# Nanobody replacements on the surface of an SCP2 domain

The target is an SCP2 domain-containing protein from an unclassified Candidatus Aminicenantes bacterium.

Target sequence: MAYFKDEKEMLDVQRAFFSKVASDPEVGPQLRASKLIIRFISRDPEGTVTIDCRGAAEEGKYFGVAFGESPLSPDITLTTSADLGHEFWLGKANMVNALFSGKAKASGDVSLAMKFLPSLKRIAAIYKQVLTALDRQDLLLK

Starting nanobody, numbered straight along the chain: QVQLVETGGGLVQPGGSLRLSCTASGFDISYALVTWYRQAPGKQRELVAVILTIGDQTNYTDSVRGRFTISRDNTKNMVYLQMNSLKPEDTAVYYCNVNMGKSWGQGTQVTVSS

Predicted starting complex, target first:
């Protein structure tokens, strides 16, 4: 069963999530310092998020976030289904297995992002906080 | 600049063994997702094995599971692919990569033939 019924539902969650990550005083500066441009592409429903750690950011944010098409050239692209992406942000995805099954594709300068693997625990905590704030505790379940 | 150099290929008979080495420069493999790919003539490049070095998580494509072992040596900044019980269908150029196929080195040729 799909976690999100449509693109709007997924994007409402993603907008809240990435806004909170971009303002987080722990992981926000770490991402900004990386100077990476990272793109997440979702299928079923379709969606694209581009994280811009090089360009100007809005007041109160450490990095820029764009939804949909973006002219930026990403250093790293991760392509998944929306369901797998949701599991990834919860910290529950097995990305090694997903790559071998073809459920995930990662491309670009992936080596540049590997140092942030320990930060994924904090990012997952933020994702869970956002789901709770949106009254979507139903999405915390397997 | 991130670079990976593949060595250890050669000609072996069916049932033989080879150990491929992947030497990294320009980054520390302690925080890496290192993959081995192979490409046979006229075929698409395919994933063979992966190691996520933080935590030493590994996986293999089904055709090599139980015969190939991926491992690492952080002190030498190297990743290895031990290939046992080699078959003619393992004949290919083998590549290691940390950027999921963004750029490719020269690779190392493995030929399994009687």
């Amino acid at each position: 069963m799909a976690y999100f019924k449509d693109e709007k539902e997924m994007l409402d969650v993603q907008r809240a999530f990435f806004s909170k990550v971009a303002s987080d005083p722990e992981v926000g500066p770490q991402l900004r310092a990386s100077k990476l441009i990272i793109r997440f592409i979702s299928r079923d429903p379709e969606g694209t998020v581009t994280i811009d750690c090089r360009g100007a950011a809005e007041e109160g944010k450490y990095f820029g976030v764009a939804f949909g098409e973006s002219p930026l050239s990403p250093d790293i692209t991760l392509t998944t289904s929306a369901d797998l992406g949701h599991e990834f942000w919860l910290g529950k995805a097995n990305m090694v297995n997903a790559l071998f099954s073809g459920k995930a594709k990662a491309s670009g300068d992936v080596s540049l992002a590997m140092k942030f693997l320990p930060s994924l625990k904090r990012i997952a905590a933020i994702y869970k906080q956002v789901l709770t704030a949106l009254d979507r505790q139903d999405l915390l379940l397997k | 600049q991130v670079q990976l150099v593949e060595t250890g290929g050669g000609l072996v008979q069916p049932g033989g063994s080879l150990r491929l080495s992947c030497t990294a420069s320009g980054f520390d493999i302690s925080y890496a997702l290192v993959t081995w790919y192979r490409q046979a003539p006229g075929k698409q490049r395919e994933l063979v094995a992966v190691i996520l070095t933080i935590g030493d998580q590994t996986n293999y494509t089904d055709s090599v599971r139980g015969r190939f072992t991926i491992s690492r040596d952080n002190t030498k900044n190297m990743v290895y692919l031990q290939m046992n019980s080699l078959k003619p269908e393992d004949t290919a150029v083998y590549y290691c990569n940390v950027n999921m196929g963004k750029s490719w080195g020269q690779g190392t040729q493995v030929t399994v033939s009687s």

Nobody has measured binding here: every structure and every effect described below was computed by a structure prediction model.

## CDR1 and CDR2 over Met114 and Leu117

The first mutant carried Ala32→Gly in CDR1 and Ile54→Trp in CDR2. In the parent sequence, Ala32 only grazed the target's Met114, while Ile54 packed against its Leu117. For this double mutant, we'd expect binding to be weaker than the parent sequence's, so the parent was kept. The model did not settle on a trustworthy pose, so the new contacts could not be read. Tryptophan offers more surface than isoleucine, and glycine loosens the backbone, but nothing visible tells us which change mattered.

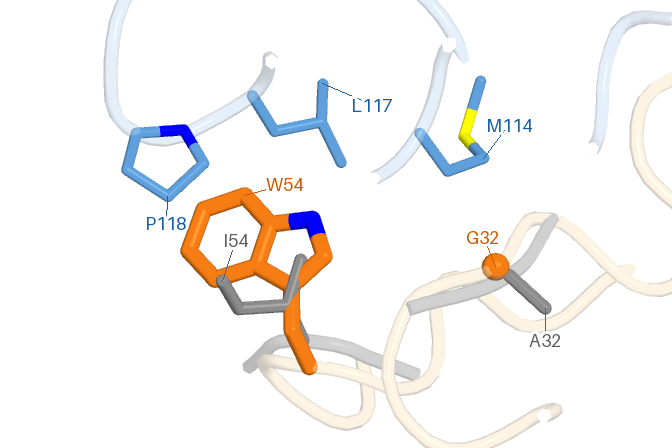
Close-up of Ile54→Trp and Ala32→Gly laid onto the earlier design's pose, with the old side chains gray, the new ones orange and target residues Met114, Leu117 and Pro118 blue. In every panel, a dashed line is a polar contact in that particular model; the discussion ignores those that don't recur across predictions.

The next mutant combined Tyr31→Ser in CDR1 with Asn59→His in CDR2. Tyr31 had packed on Met114 of the target; Asn59 had hydrogen-bonded to the target's Asn97 and rested on its Phe100. Per the model, the pair probably lowered affinity for the target, and the parent sequence stood. Again the pose was too uncertain to show what replaced those contacts. A likely factor is that serine is too small and polar to cover Met114 as tyrosine did, though the histidine may have contributed.

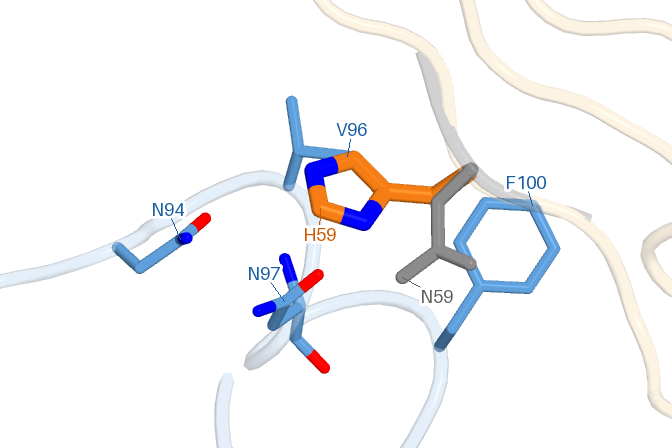
Close-up of Asn59→His laid onto the earlier design's pose, with target residues Asn94, Val96, Asn97 and Phe100.

Three conservative replacements followed: Tyr31→Phe and Leu33→Ile in CDR1, and Leu52→Val in CDR2. Tyr31 packed on Met114, Leu33 lightly touched Val96, Leu99 and Met114, and Leu52 sat against Val96 and Leu117, all on the target. With these three in place, affinity for the target would probably decrease, and the parent sequence was retained. No reliable pose emerged. Valine is shorter than leucine and may have covered less of the target at position 52, but the three changes cannot be separated.

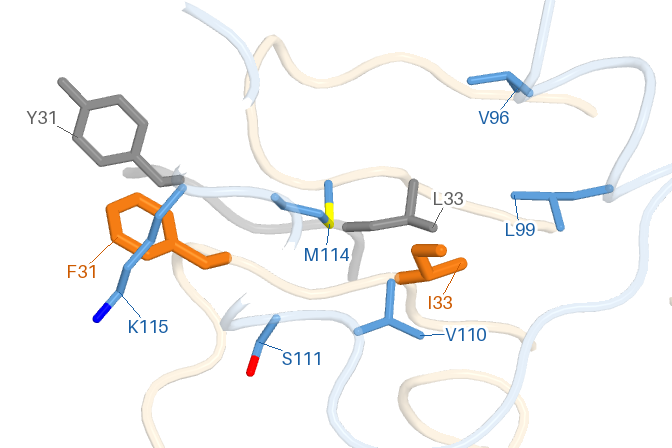
Close-up of Tyr31→Phe and Leu33→Ile, with target residues Val96, Leu99, Val110, Ser111, Met114 and Lys115.

## CDR2 beside Val96 and Phe100

The next mutant changed only CDR2: Val50→Ile, Gly55→Leu and Thr58→Ile. Val50 packed on the target's Val96 and Phe100, Gly55 had no lasting contact, and Thr58 just reached Val96. In this binder, the trio was predicted to strengthen binding, and it became the new parent sequence. Ile50 kept both of its predecessor's contacts, Leu55 still touched nothing steadily, and Ile58 brushed Val96 and Asn97. Nearby, the side chain of Gln57 gained a hydrogen bond to the backbone of target Met95 and packed on Asn94. In CDR3, Asn99 lost a hydrogen bond to Ser111 but packed on it, and Lys102 no longer packed on Asp109. The extra greasy surface of isoleucine at position 50 may have helped against Val96 and Phe100, but no single replacement can claim the credit.

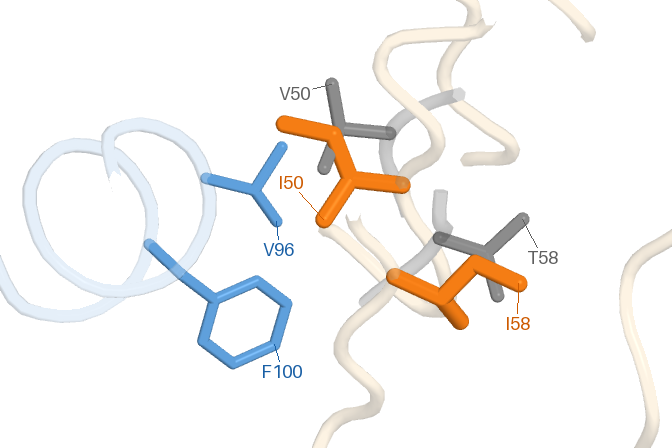
Close-up of Val50→Ile and Thr58→Ile, with target residues Val96 and Phe100.

## The CDR1 tip and the center of CDR2

Two neighbors in CDR1 then changed together: Tyr31→His and Ala32→Lys. In the new parent sequence, Tyr31 lightly touched the target's Met114 and Pro118, and Ala32 lightly touched Met114. For this mutant, we'd expect binding to be weaker than the parent sequence's; it was not carried forward. The modelled pose was not dependable. Lysine's charge is a plausible problem, since it sits poorly beside an oily residue such as Met114.

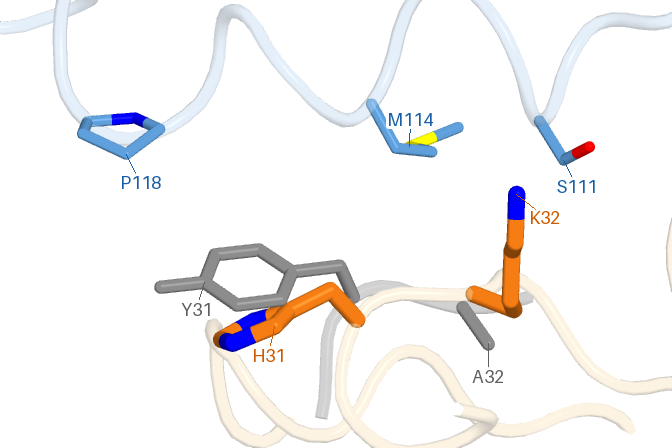
Close-up of Tyr31→His and Ala32→Lys, with target residues Ser111, Met114 and Pro118.

Next came two CDR2 replacements, Leu52→Ser and Ile54→Thr. Leu52 packed on the target's Met114 and Leu117, and Ile54 on Leu117 and Pro118. Per the model, the pair probably lowered affinity for the target by a wide margin, leaving the parent sequence in place. The new arrangement could not be resolved. Both replacements swapped a greasy side chain for a smaller, more polar one, which probably left this oily part of the target poorly covered.

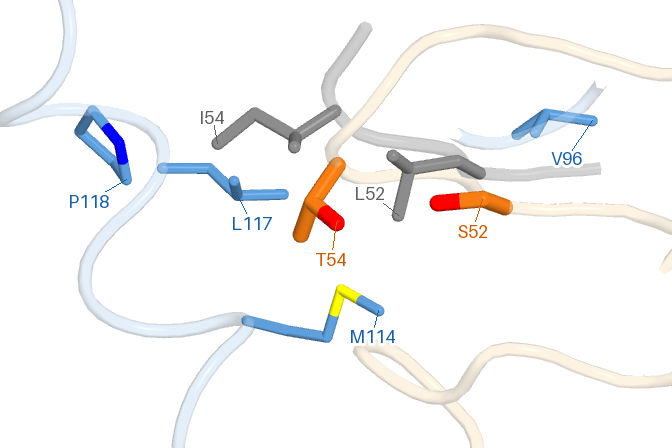
Close-up of Ile54→Thr and Leu52→Ser, with target residues Val96, Met114, Leu117 and Pro118.

Another CDR2 pair was Ile50→Val, which restored the starting residue, and Leu52→Pro. Ile50 packed on the target's Val96 and Phe100, Leu52 on Met114 and Leu117. With both changes, affinity for the target would probably decrease sharply, so the parent sequence stayed. No pose was clear enough to interpret. Proline restricts the backbone and may have disturbed the loop, although the loss of bulk at position 50 could also have counted.

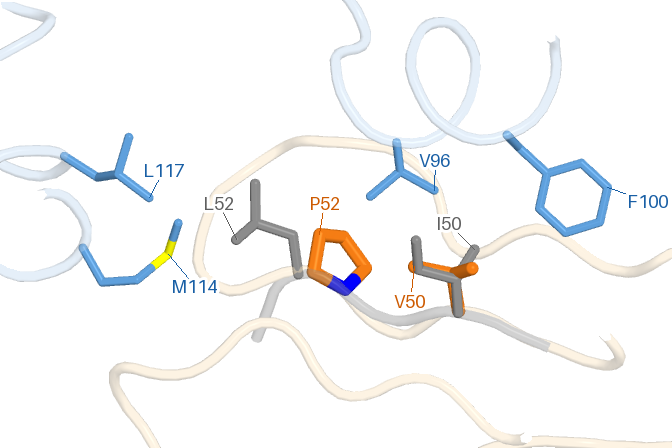
Close-up of Ile50→Val and Leu52→Pro laid onto the earlier design's pose, with target residues Val96, Phe100, Met114 and Leu117.

A triple mutant carried Phe27→Tyr and Ala32→Ile in CDR1 with Leu52→Phe in CDR2. Phe27 packed on the target's Ser111, Ala32 grazed Met114, and Leu52 covered Met114 and Leu117. In this binder, the three together were predicted to reduce binding, and the parent sequence was unchanged. The model was again unsure of the pose. One possibility is crowding, because isoleucine and phenylalanine are bulkier than the residues they replaced.

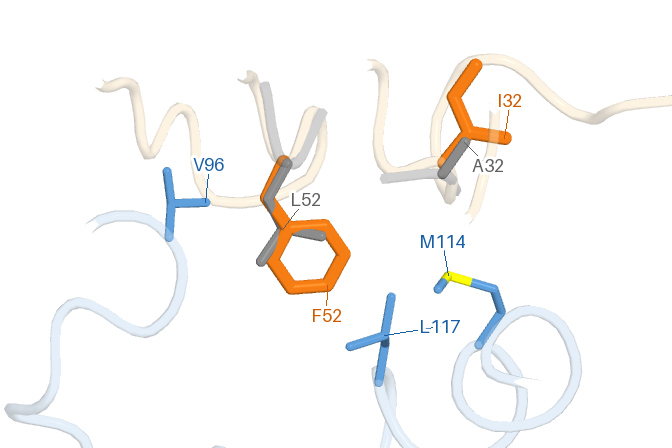
Close-up of Leu52→Phe and Ala32→Ile, with target residues Val96, Met114 and Leu117.

## CDR3 facing Leu99 and Val110

Attention moves to CDR3, where Asn99→Tyr and Met100→Leu were made together. Asn99 packed on the target's Ser111, and Met100 made slight contact with Ala106 and Val110. For this mutant, we'd expect binding to be stronger than the parent sequence's, and it became the parent. Tyr99 now packed on the target's Leu99, and Leu100 on Val110. Phe27 and Val98 gained packing on Met114, and Tyr31 on Leu117, while Ile54 lost its packing on Leu117 and Thr61 its packing on Phe100. Tyrosine's broad ring probably suited the greasy Leu99 better than polar asparagine would, although Leu100 arrived at the same time.

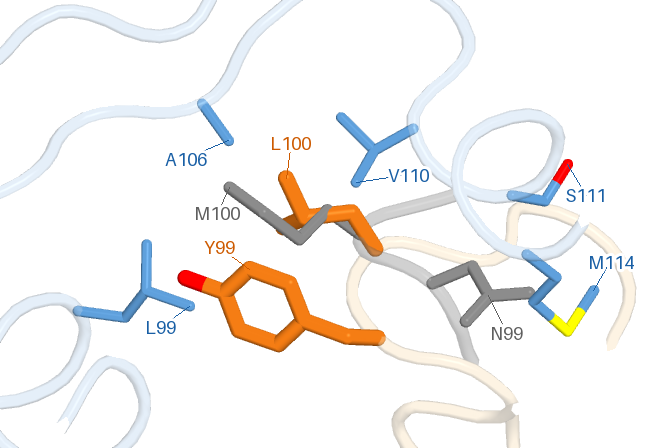
Close-up of Asn99→Tyr and Met100→Leu, with target residues Leu99, Ala106, Val110, Ser111 and Met114.

The following mutant paired Ala32→Gly in CDR1 with Tyr99→Gly in CDR3. Ala32 lightly touched the target's Met114 and Leu117, while Tyr99 packed on its Leu99. Per the model, the pair probably lowered affinity for the target, so the parent sequence remained. Gly32 still grazed Met114, but Gly99 had no steady contact. Ile54 regained packing on Leu117, and Phe27 lost Met114. The simplest reading is that glycine has no side chain with which to cover Leu99.

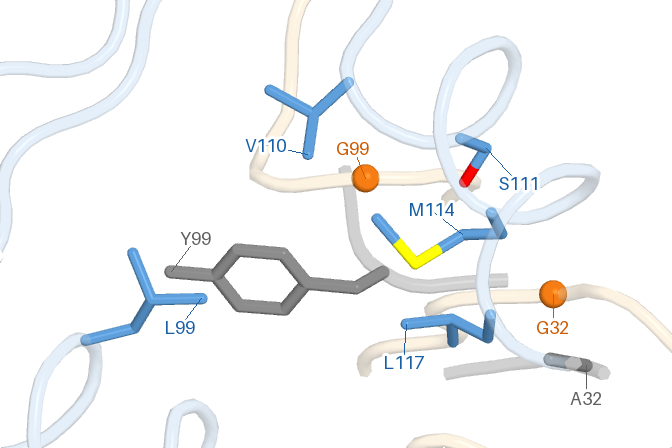
Close-up of Tyr99→Gly and Ala32→Gly, with target residues Leu99, Val110, Ser111, Met114 and Leu117.

A related mutant kept Ala32→Gly but used Tyr99→Leu. The starting contacts were the same: Ala32 near the target's Met114 and Leu117, Tyr99 against its Leu99. With these two replacements, affinity for the target would probably decrease, and the parent sequence was kept. Leu99 of the binder only skimmed Leu99 of the target. Leu52 gained packing on Val96, and Ile54 on Leu117 and Pro118, but Phe27 lost Met114, Tyr31 lost Leu117 and Ile50 lost Val96. Leucine is greasy but lacks the ring's breadth, which may explain its weaker hold.

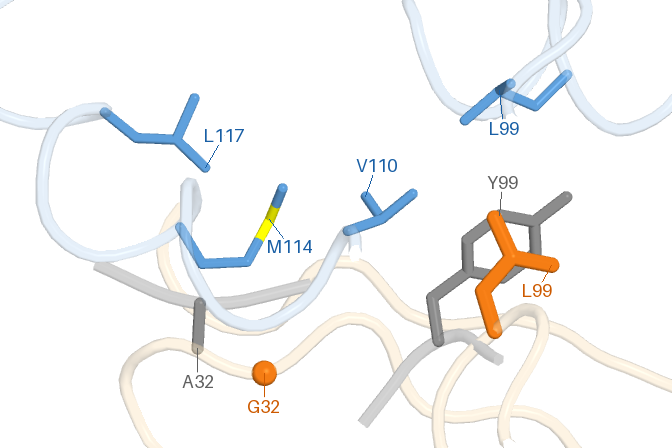
Close-up of Tyr99→Leu and Ala32→Gly, with target residues Leu99, Val110, Met114 and Leu117.

## Where CDR1 meets CDR2

The next mutant joined Ala32→Phe in CDR1 to Leu52→Met in CDR2. Ala32 touched the target's Met114 and Leu117 lightly, and Leu52 packed on Leu117. In this binder, the pair was predicted to reduce binding greatly, and the parent sequence was retained. Phe32 packed on Ser111 and Met52 on Val96 and Leu117, yet Phe27 and Val98 both lost Met114, and Leu100 lost Val110. The large ring at position 32 may have pushed its neighbors out of place.

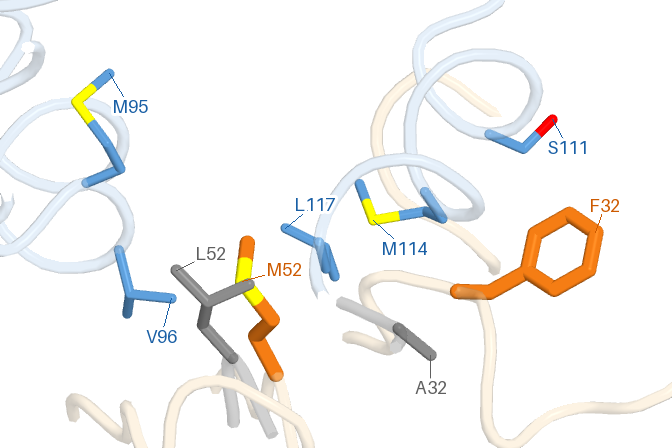
Close-up of Leu52→Met and Ala32→Phe, with target residues Met95, Val96, Ser111, Met114 and Leu117.

Leu52→Asn and Ile54→Gly then altered CDR2. Leu52 packed on the target's Leu117, and Ile54 lightly touched Leu117 and Lys121. For this mutant, we'd expect binding to be weaker than the parent sequence's, which therefore stood. Asn52 only brushed Val96 and Leu117, and Gly54 only Leu117. Leu33 gained Met114, Thr61 gained Phe100 and Leu100 gained Ser107, but Phe27 lost Met114 and Gln57 lost hydrogen bonds to the backbone of Ala93 and Met95. Less greasy side chain over Leu117 is the likely drawback.

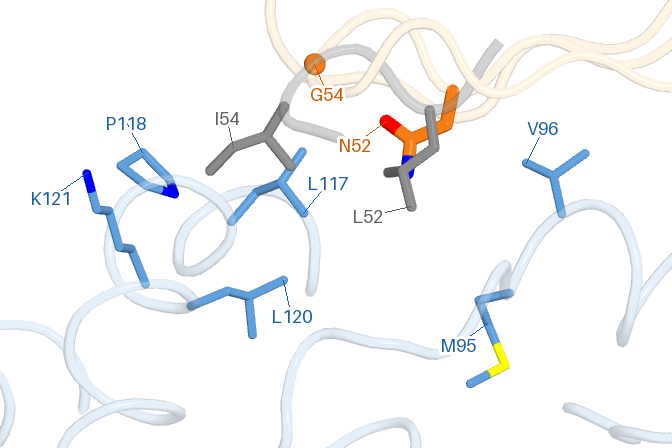
Close-up of Leu52→Asn and Ile54→Gly, with target residues Met95, Val96, Leu117, Pro118, Leu120 and Lys121.

CDR1 changed next, through Phe27→Tyr and Ala32→Lys. Phe27 packed on the target's Met114, and Ala32 grazed Met114 and Leu117. Per the model, the pair probably lowered affinity for the target by a large amount, and the parent sequence stayed. Tyr27 held no steady contact, and Lys32 merely touched Ser111. Leu52 gained Met114 and Leu55 gained Leu117, but Tyr31 lost Leu117 and Pro118, and Gln57 lost its bond to the Ala93 backbone. A charged lysine was probably a poor fit near so many oily residues.

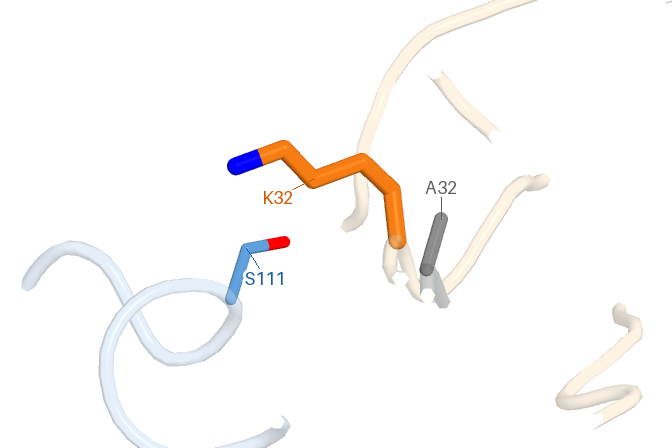
Close-up of Ala32→Lys, with the old binder laid onto the new pose and target residue Ser111.

Another mutant combined Ala32→Trp in CDR1 with Gln57→Leu and Ile58→Thr in CDR2. Ala32 grazed the target's Met114 and Leu117. The Gln57 side chain hydrogen-bonded to the backbone of Ala93, Met95 and Val96 and packed on Asn94 and Val96; Ile58 lightly touched Val96 and Asn97. With all three changes, affinity for the target would probably decrease sharply, so the parent sequence was kept. Trp32 packed on Ser111, Leu57 kept only Val96, and Thr58 touched the same residues as before. Leu52 gained Val96 and Met114, and Thr61 gained Phe100, while Phe27 lost Met114 and Tyr31 lost Leu117 and Pro118. Leucine's side chain cannot hydrogen-bond, a probable part of the cost.

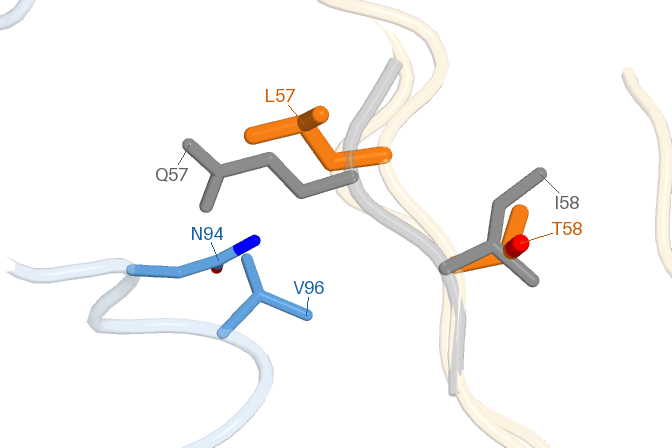
Close-up of Gln57→Leu and Ile58→Thr, with the old binder laid onto the new pose and target residues Asn94 and Val96.

Ala32→Gly and Ile54→Trp, the pair from the first mutant, were then made in the current parent sequence. Here Ala32 grazed the target's Met114 and Leu117, and Ile54 grazed Leu117 and Lys121. In this binder, the pair was predicted to strengthen binding, and it was carried forward as the new parent. Trp54 packed on Leu117 and Pro118, while Gly32 had no steady contact. Tyr31 exchanged Leu117 for Met114, Leu100 gained Ser107, and Phe27 and Val98 lost Met114. Tryptophan's large aromatic surface probably helped cover Leu117 and Pro118. The contacts do not explain why the same pair fared worse in the starting sequence.

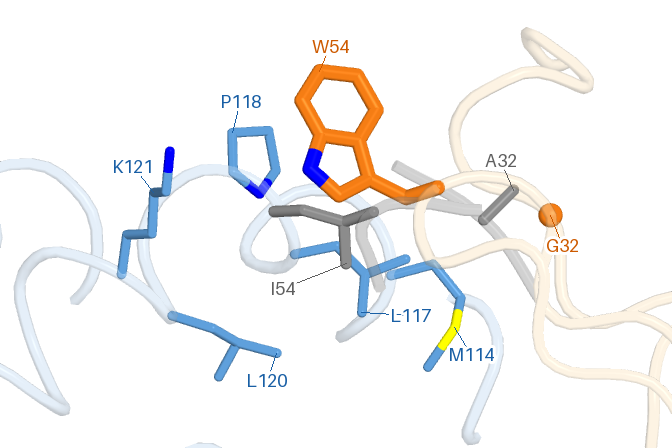
Close-up of Ile54→Trp and Ala32→Gly, with target residues Met114, Leu117, Pro118, Leu120 and Lys121.

## Position 50 in CDR2 and position 100 in CDR3

Ile50→Val in CDR2 was next paired with Leu100→Gly in CDR3. Ile50 packed on the target's Phe100, and Leu100 on its Ala106 and Ser107. For this mutant, we'd expect binding to be far weaker than the parent sequence's, which was left unchanged. Val50 still packed on Phe100, and the backbone of Gly100 hydrogen-bonded to the backbone of Gly108. The missing leucine side chain is the likelier loss, although the smaller residue at position 50 cannot be excluded.

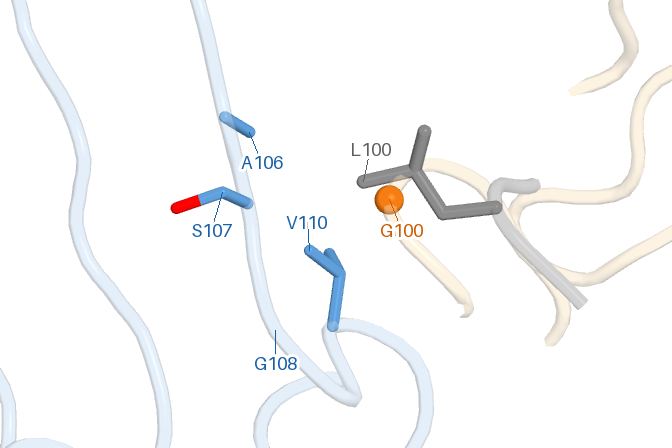
Close-up of Leu100→Gly, with target residues Ala106, Ser107, Gly108 and Val110.

## The complete interface

The best design overall was the parent sequence used for that last comparison. It carried Ala32→Gly, Val50→Ile, Ile54→Trp, Gly55→Leu, Thr58→Ile, Asn99→Tyr and Met100→Leu, and its predicted binding was far stronger than the starting nanobody's.

Final sequence: QVQLVETGGGLVQPGGSLRLSCTASGFDISYGLVTWYRQAPGKQRELVAIILTWLDQINYTDSVRGRFTISRDNTKNMVYLQMNSLKPEDTAVYYCNVYLGKSWGQGTQVTVSS

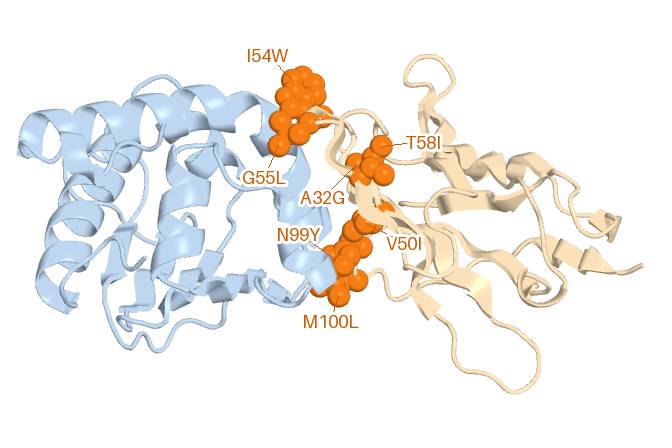
The whole final complex, with the target pale blue, the binder pale orange and the side chains that differ from the start shown as orange spheres.

## What this target wants from a binder

The predictions favor a broad, greasy surface with a few well-placed polar contacts. In CDR2, they favor leucine at position 52 over Leu117: valine, serine, proline, phenylalanine, methionine and asparagine all appeared in weaker mutants, though never alone. Isoleucine at 50 suits Phe100, and valine there accompanied two large predicted losses. Tryptophan at 54 covers Leu117 and Pro118, but its benefit depended on the surrounding sequence; threonine and glycine there came with losses.

Polar side chains still have a place at the edge. Gln57 reaches the backbone of Ala93, Met95 and Val96, and Asn59 bonds to Asn97; the one mutant that changed each was predicted to be weaker. The value of Leu55 and Ile58 remains unresolved.

In CDR3, the predictions favor tyrosine at 99 against the target's Leu99, and leucine at 100 against Ala106 and Ser107. In CDR1, they favor keeping Tyr31 near Met114 and Pro118, and a small residue at 32. Lysine, isoleucine, phenylalanine and tryptophan at 32 all came with losses, while glycine appeared in both weaker and stronger mutants. What to avoid, then, is charge or bulk at 32, and small or polar replacements at the greasy positions that cover Leu99, Phe100 and Leu117.